Mutating a nanobody against a molybdopterin synthase sulfur carrier subunit

The target is the molybdopterin synthase sulfur carrier subunit from Alphaproteobacteria.

Target sequence: MRIRYFARIREQVGIAQEDVALPQNLSTIGDFVDWLEARGDNFARALADRNAVRVAVDQLHREHDEALDPKALEIALFPPMTGG

Starting nanobody, numbered sequentially along the chain: QVQLVESGGGPVEAGGSLRLSCAASGRTDSIEYMAWFRQAPGKEREFLSVLRWRSGSASIADSVKGRFTMSRDPAKITVYLQMNGLKPEDTAVYYCAALDYLLEEFRRHPEFYLDWGQGTQVTVSS

Modelled complex:
């Protein structure tokens, strides 16, 4: 699994991307964000406001209550944008 | 990583035309979007145009629609910004950028672009 971080979230996390092994118990996008938030202080700060965290799975925007596809190859985290 | 080199800037009289070029090298197989931005003194970086690399389809900001067009040469891995009817308010540093992620929400926002040229100055005299 590859994780990509963009914009403010990239700046706060401190890296642009990483490869990780996900725990087997992550059911939703929100569960993934919870797991990621717990990894350290920089992640906790970057992800503290869930309304300020958008997620794309394999380049498709997903809501936090949606199921995490177990076959997903890439997850991107980015702040909400006005317009676009 | 992608290295970007802009060229074609310089002084021009109002009403004149310029064509900017941006040549890409390095990991160019990763490019999904290429874009032009500009930054006038004391202002934030402004979106001008974006091209979806694989299709060649371009989108132009409303503020310059009808005067600016974006195109590519896939053989040279180069994008162009044709600027016509230039005005003093077009005076700025013009930047080329590349994005390796295909998400429409990103394409007009400079904060999502990771690879940038150093910029080329365009100065439009009245």
């Amino acid at each position: 699994m590859r994780i990509r971080y963009f914009a403010r979230i990239r700046e706060q996390v401190g890296i642009a991307q990483e490869d990780v092994a996900l725990p087997q118990n992550l059911s939703t996008i929100g569960d993934f964000v919870d797991w990621l938030e717990a990894r350290g202080d920089n992640f906790a700060r970057a992800l503290a406001d869930r309304n300020a965290v958008r997620v794309a799975v394999d380049q498709l925007h997903r809501e936090h209550d949606e199921a995490l596809d177990p076959k997903a190859l890439e997850i991107a985290l980015f702040p909400p944008m006005t317009g676009g | 990583q992608v290295q970007l080199v802009e060229s074609g800037g310089g002084p021009v009289e109002a009403g004149g035309s310029l064509r900017l070029s941006c040549a890409a090298s390095g990991r160019t197989d990763s490019i999904e979007y290429m874009a032009w931005f500009r930054q006038a003194p004391g202002k934030e970086r402004e979106f001008l145009s974006v091209l979806r690399w694989r299709s060649g389809s371009a989108s132009i900001a409303d503020s310059v629609k009808g005067r600016f067009t974006m195109s590519r040469d896939p053989a040279k891995i180069t994008v162009y910004l044709q600027m016509n009817g230039l005005k003093p308010e077009d005076t700025a540093v013009y930047y080329c950028a590349a994005l390796d992620y295909l998400l429409e929400e990103f394409r007009r926002h400079p904060e999502f672009y990771l690879d940038w040229g150093q910029g080329t100055q365009v100065t439009v005299s009245s």

Every structure and change in binding described here comes from computation, not measurement.

What does L103D/F112Q/L114G do to the starting nanobody? Prediction: binding is greatly reduced. In the starting CDR3 loop, L103 rests against the target's F78, F112 against its F6, A7, F78 and M81, and L114 against its R10. The variant cannot be placed reliably on the target. Removing so much hydrophobic surface probably undermines the interface, though the blame cannot be divided. The starting sequence remains the working design.

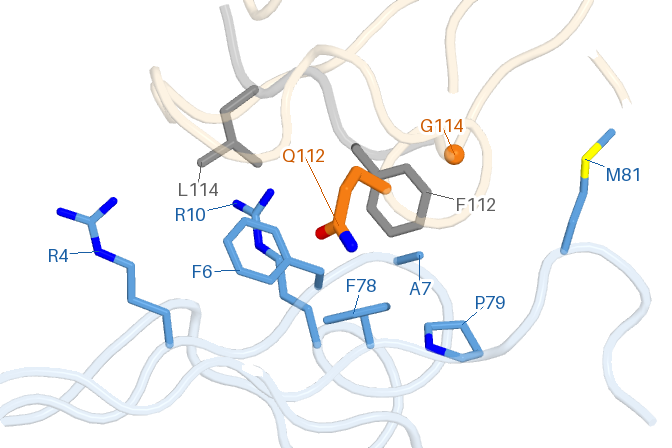
F112Q and L114G near target F6, R10, F78 and M81, with old side chains in gray, new ones in orange and target residues in blue. Here and below, any dashes link polar atoms that lie close in one sampled model; a bond that most other predictions lack is treated as absent in the text.

How does D100W/L102F/E105W fare? Prediction: a large loss. The binder's D100 forms a salt bridge with target R4, while L102 only grazes target Q59 and E105 brushes H61, F78 and M81. With aromatic rings at all three positions, no dependable binding mode emerges. The missing charge pair, crowding or both could be responsible.

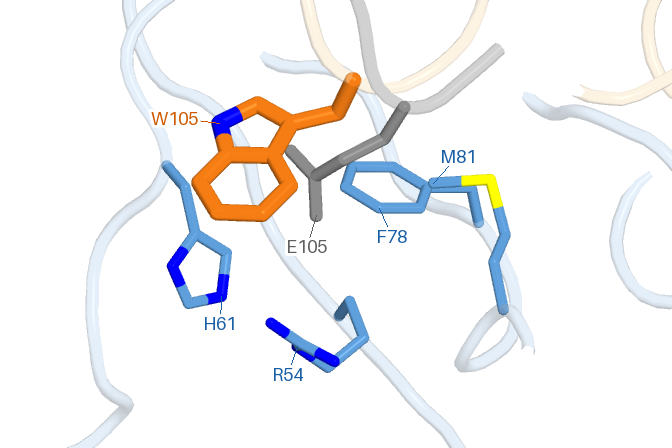
E105W beside target H61, F78 and M81.

What about D100Y/F112W? Prediction: the modelled interaction gets much weaker. Tyrosine cannot reproduce D100's salt bridge with target R4, and tryptophan needs more room than F112 among the target's F6, A7, F78 and M81. The variant's position on the target is uncertain, and either mutation might be the cause.

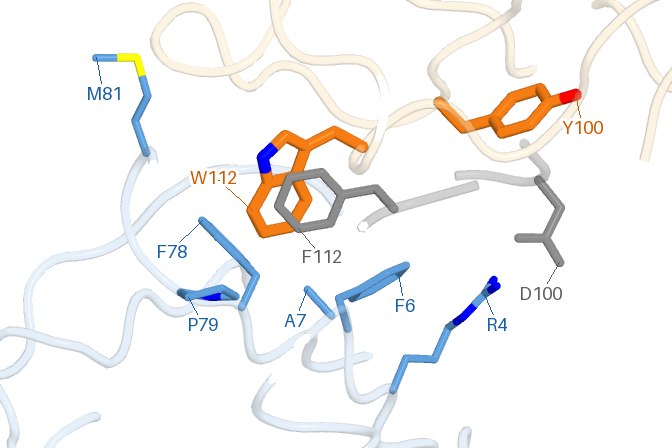
F112W and D100Y with target R4, F6, F78 and M81.

What happens with E105L/L114E? Prediction: binding is improved. Where E105 only skimmed the target's H61, F78 and M81, leucine settles against them. At 114, glutamate turns a simple contact with target R10 into salt bridges with R4 and R10, and also lies against F6. Each side chain appears better matched to its surroundings, one to a largely hydrophobic patch and the other to positive charge. Both enter the working design.

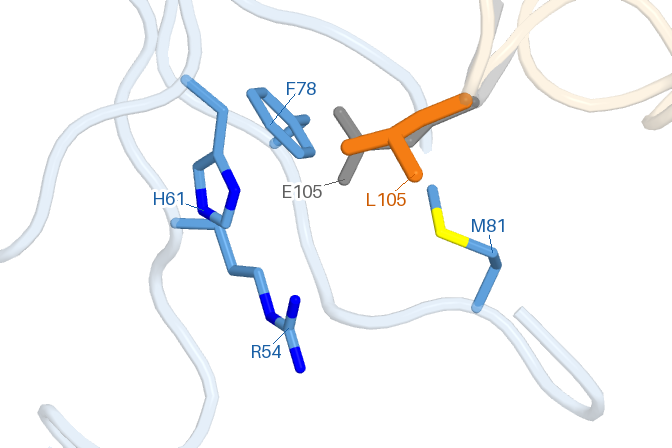
E105L next to target H61, F78 and M81.

What is the effect of L105G? Prediction: it weakens binding. Without a side chain, position 105 loses the target's H61 and F78 and keeps only a faint touch on M81. This suggests that the leucine contributes by covering the patch, although glycine may also loosen the loop. L105 stays.

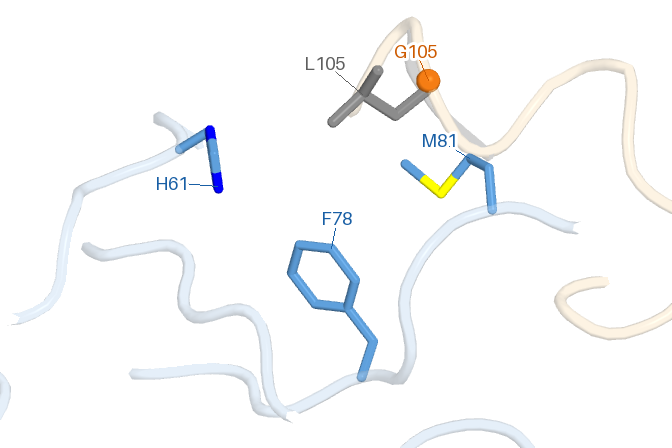
L105G with target H61, F78 and M81.

How does L102V/L103Q compare? Prediction: it underperforms badly in silico. Valine at 102 is as marginal against target Q59 as leucine was. Glutamine at 103 gives up target F78 for glancing contacts with A56 and Q59, and the binder's L105 comes away from H61. The contacts point toward the polar residue at 103 as the problem, but the two mutations are not separated.

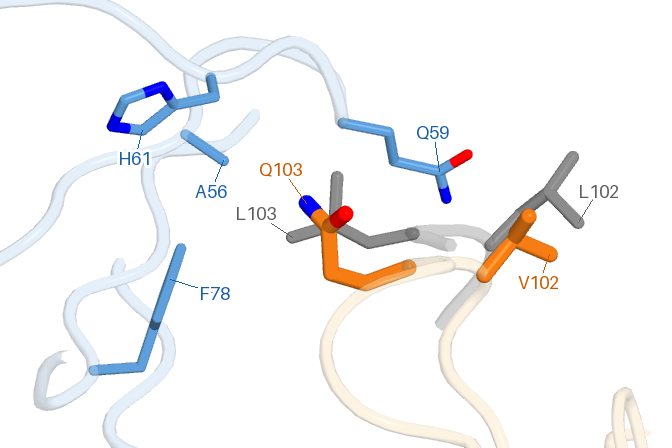
L103Q and L102V near target A56, Q59, H61 and F78.

What follows from D100N/F106L/E114S? Prediction: a loss of binding strength. N100 hydrogen bonds to target R4 in place of the salt bridge. F106 lies against the target's F6, F78 and M81, of which leucine retains only F78. Serine at 114 makes no lasting contact, forfeiting the salt bridges to R4 and R10. Any of these changes could contribute.

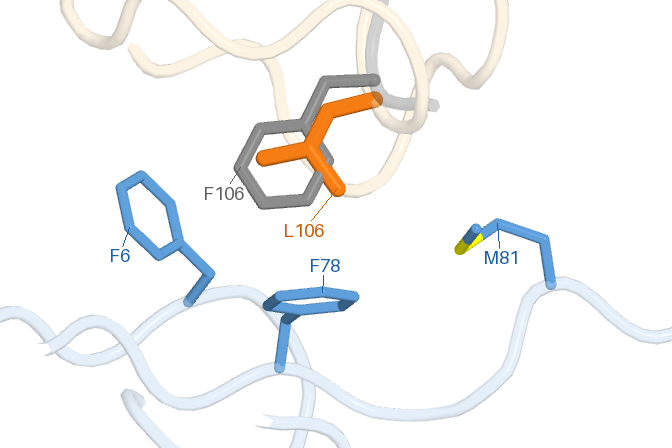
F106L beside target F6, F78 and M81.

And L102M/E114V? Prediction: the modelled interaction gets weaker. Methionine at 102 still only grazes target Q59. Valine at 114 is short and uncharged, and merely brushes the target's R4, F6 and R10, which glutamate engaged firmly. The lost salt bridges are the likelier explanation.

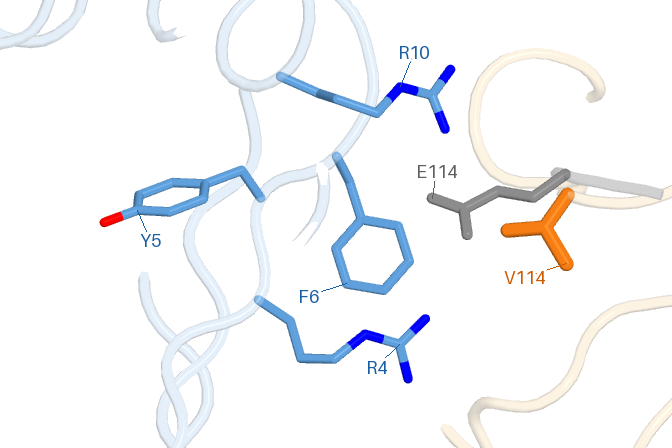
E114V with target R4, F6 and R10.

What does D100N do alone? Prediction: binding is reduced. Asparagine is nearly the same size as aspartate and still hydrogen bonds to target R4, but it cannot form a salt bridge. With so little change in shape, the negative charge itself seems to matter. The working design keeps D100.

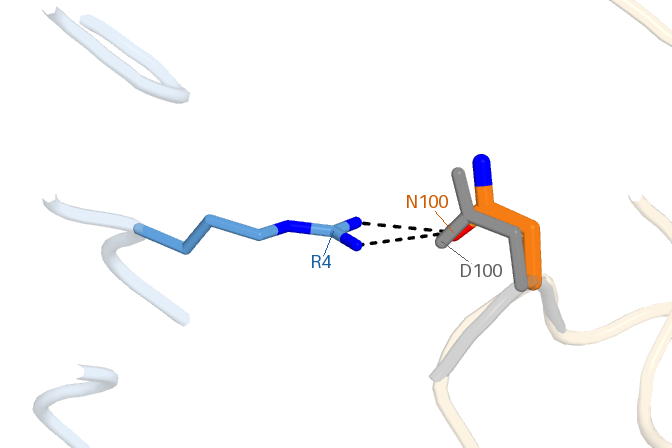
D100N facing target R4.

How does the nanobody respond to L102F/H109L/F112L? Prediction: binding falls sharply. The variant enlarges the peripheral residue 102, replaces the histidine that leans on target M81, and removes the ring that spans target F6, A7, F78 and M81. It finds no well-defined placement. Leucine may be a poor substitute for F112's flat face, but the other mutations could matter too.

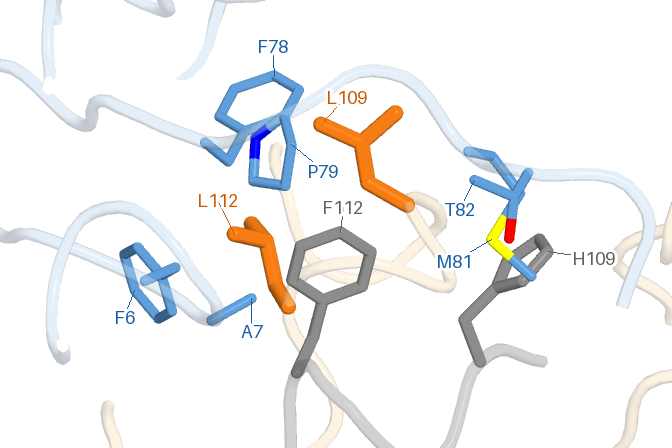
F112L and H109L near target F6, A7, F78 and M81.

What comes of L103F? Prediction: a gain in binding strength. Leucine's one firm partner was target F78. Phenylalanine keeps it and extends to the target's A56, Q59, L60 and H61, reaching from the strands to a neighboring loop. The larger ring apparently fills space that leucine left open, and because it is the only mutation, it gets the credit. F103 joins the working design.

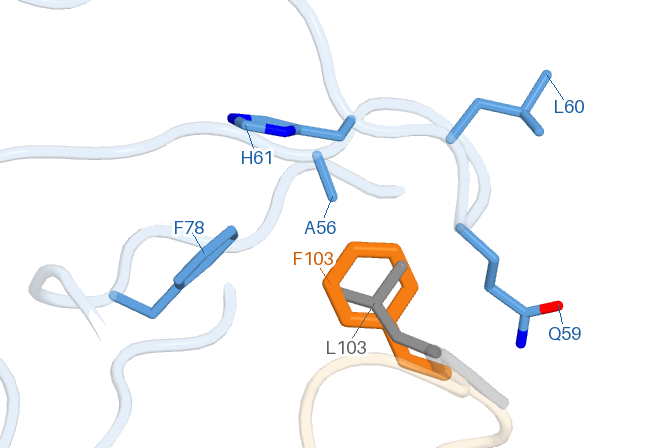
L103F among target A56, Q59, L60, H61 and F78.

Does A58T make a difference? Prediction: binding is essentially unchanged. This position is in the binder's CDR2, and neither alanine nor threonine makes sustained contact with the target, which fits the neutral result. The mutation is not carried forward.

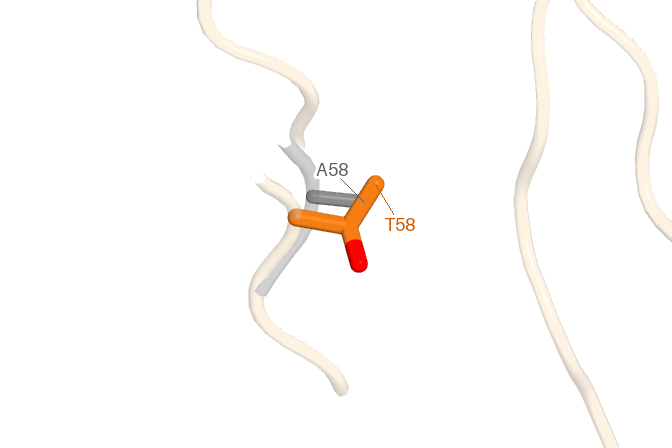
A58T, with no target residue close enough to be drawn.

Where does Y101P/L102I/L105R lead? Prediction: to a large loss. In the working design, Y101 lies against the target's R4, F6, Q59 and A76, L102 skims Q59, and L105 contacts H61 and M81. Proline removes a broad ring and restricts the backbone, while arginine brings charge to a spot that suited leucine. The variant has no reliable docked position, so these remain possible causes only.

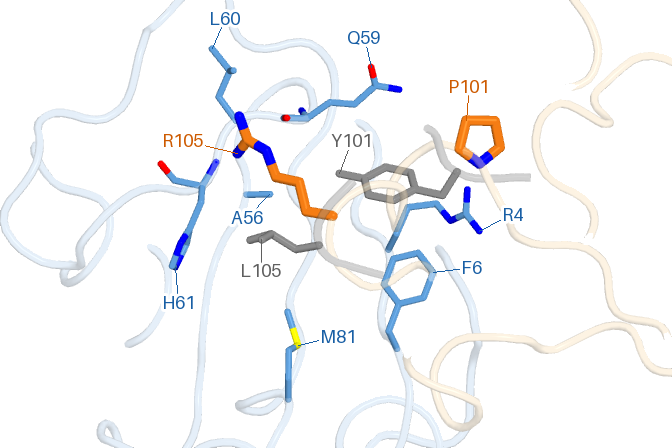
Y101P and L105R laid onto the earlier design's pose, near target F6, Q59, H61 and M81.

What about Y101W on its own? Prediction: it strongly underperforms in silico. Tryptophan keeps the target's F6, Q59 and A76, loses R4, and adds a hydrogen bond to E74. These modest shifts do not explain so large a drop. The bigger ring may fit awkwardly, and a new hydrogen bond is evidently no guarantee of a predicted gain. Y101 stays.

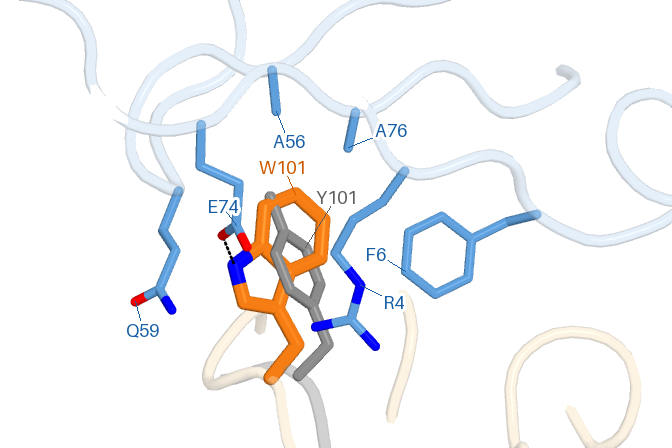
Y101W with target R4, F6, Q59, E74 and A76.

How does S57T/F106M perform? Prediction: binding is weakened. Position 57, in CDR2, has no persistent target contact with either residue. Methionine at 106 holds on to the target's F6 and F78 but not M81, and the binder's Y101 loses R4. A flexible chain probably fits against these two target rings less well than phenylalanine does, though S57T is not ruled out.

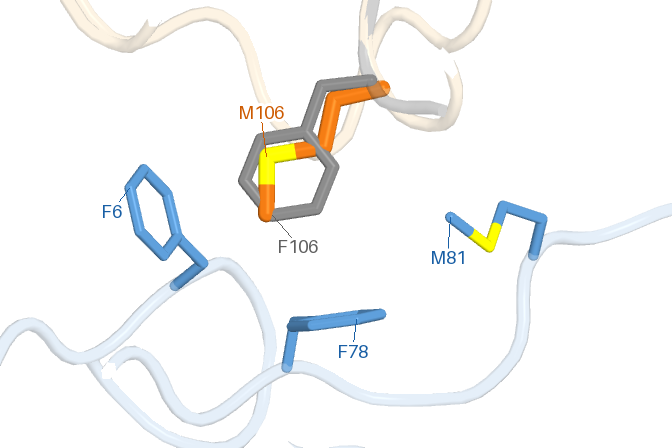
F106M beside target F6, F78 and M81.

What happens with L105I? Prediction: the modelled interaction gets weaker. Isoleucine keeps target M81 but loses H61, and Y101 again parts from target R4. Leucine and isoleucine are isomers, so shape is the likely reason: branching closer to the backbone may keep the side chain from reaching H61. L105 is retained.

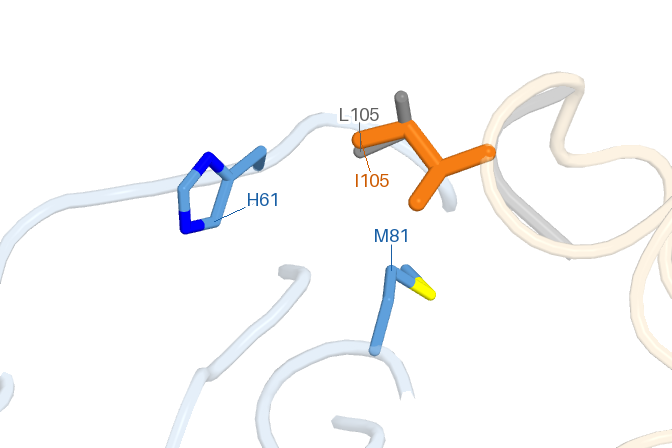
L105I next to target H61 and M81.

What is the result of Y33L/R52N/R107E? Prediction: it outperforms the working design in silico. These positions lie in CDR1, CDR2 and CDR3 respectively, and none makes lasting contact with the target before or after, so direct contacts do not explain the gain. The mutations might alter how CDR3 is held, or help by making the binder less positive, but both ideas are conjecture. All three are carried forward together.

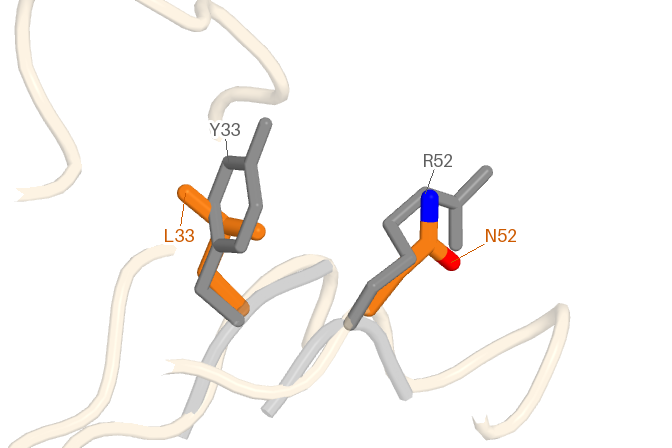
Y33L and R52N, with no target residue near enough to be shown.

How does L102M/F106V fare? Prediction: binding is greatly reduced. L102 only grazes target Q59, whereas F106 sits against target F6 and F78. The variant cannot be positioned with any certainty. Shrinking 106 to valine is the more plausible cause, in line with the predicted losses in the variants carrying leucine or methionine there.

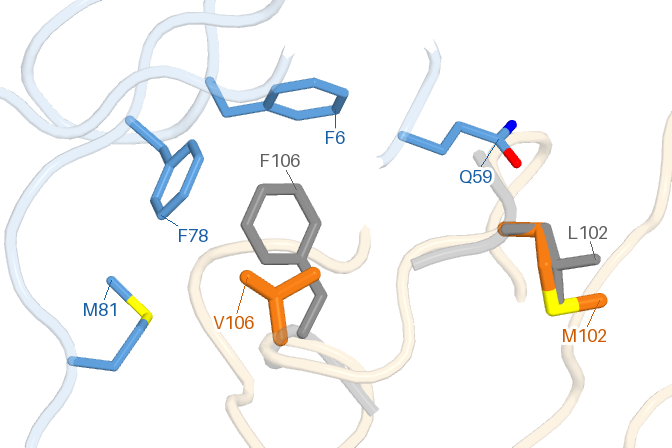
F106V and L102M near target F6, Q59, F78 and M81.

What does Y101H/F106V/F112V do? Prediction: the modelled interaction gets far weaker. Y101 covers the target's F6, Q59 and A76, F106 covers F6 and F78, and F112 covers F6, A7, F78, P79 and M81. All three become smaller, and no trustworthy complex results. Thinning the aromatic cluster around target F6 is the likely cause.

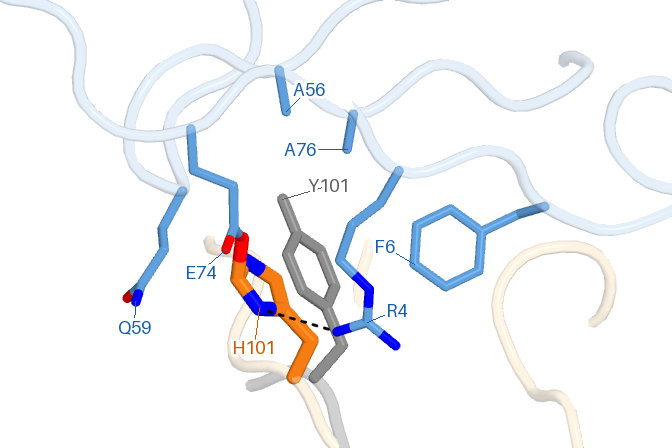
Y101H with target F6, Q59 and A76.

The best design overall is the working design carrying Y33L/R52N/L103F/E105L/R107E/L114E. It is predicted to bind far more strongly than the starting nanobody, and its interface is modelled with confidence.

Final sequence: QVQLVESGGGPVEAGGSLRLSCAASGRTDSIELMAWFRQAPGKEREFLSVLNWRSGSASIADSVKGRFTMSRDPAKITVYLQMNGLKPEDTAVYYCAALDYLFELFERHPEFYEDWGQGTQVTVSS

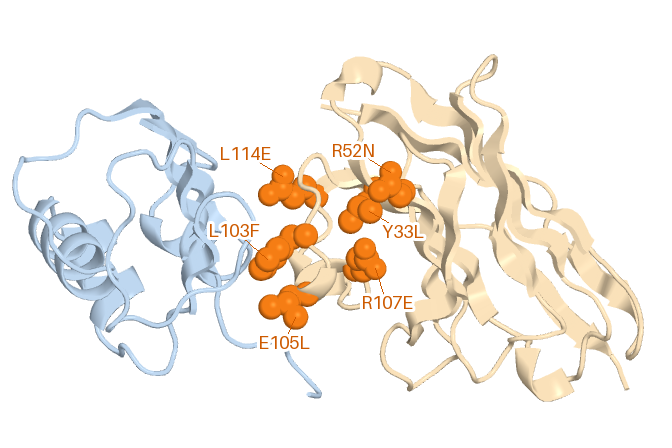
The whole final complex, with the target in pale blue, the binder in pale orange and side chains that differ from the start as orange spheres.

Against this target, the predictions favor a CDR3 that lays aromatic side chains over F6 and F78 on the target's strands. That means tyrosine at binder position 101 and phenylalanine at 103, 106 and 112, with F103 also reaching the target's Q59, L60 and H61. The evidence is direct for 101 and 103, while 106 and 112 were changed only alongside other positions. Leucine at 105 suits target H61 and M81. At the edge, the binder's H109 rests on M81 and E111 hydrogen bonds to T82, though neither was tested alone.

The predictions also favor acidic residues opposite the target's arginines, with D100 pairing with R4 and E114 with R10 in the final model. They argue against neutralizing those acids, putting polar residues at 103, or shrinking the aromatic rings. Size and hydrophobicity are not enough either, since tryptophan at 101 and isoleucine at 105 each reduce predicted binding.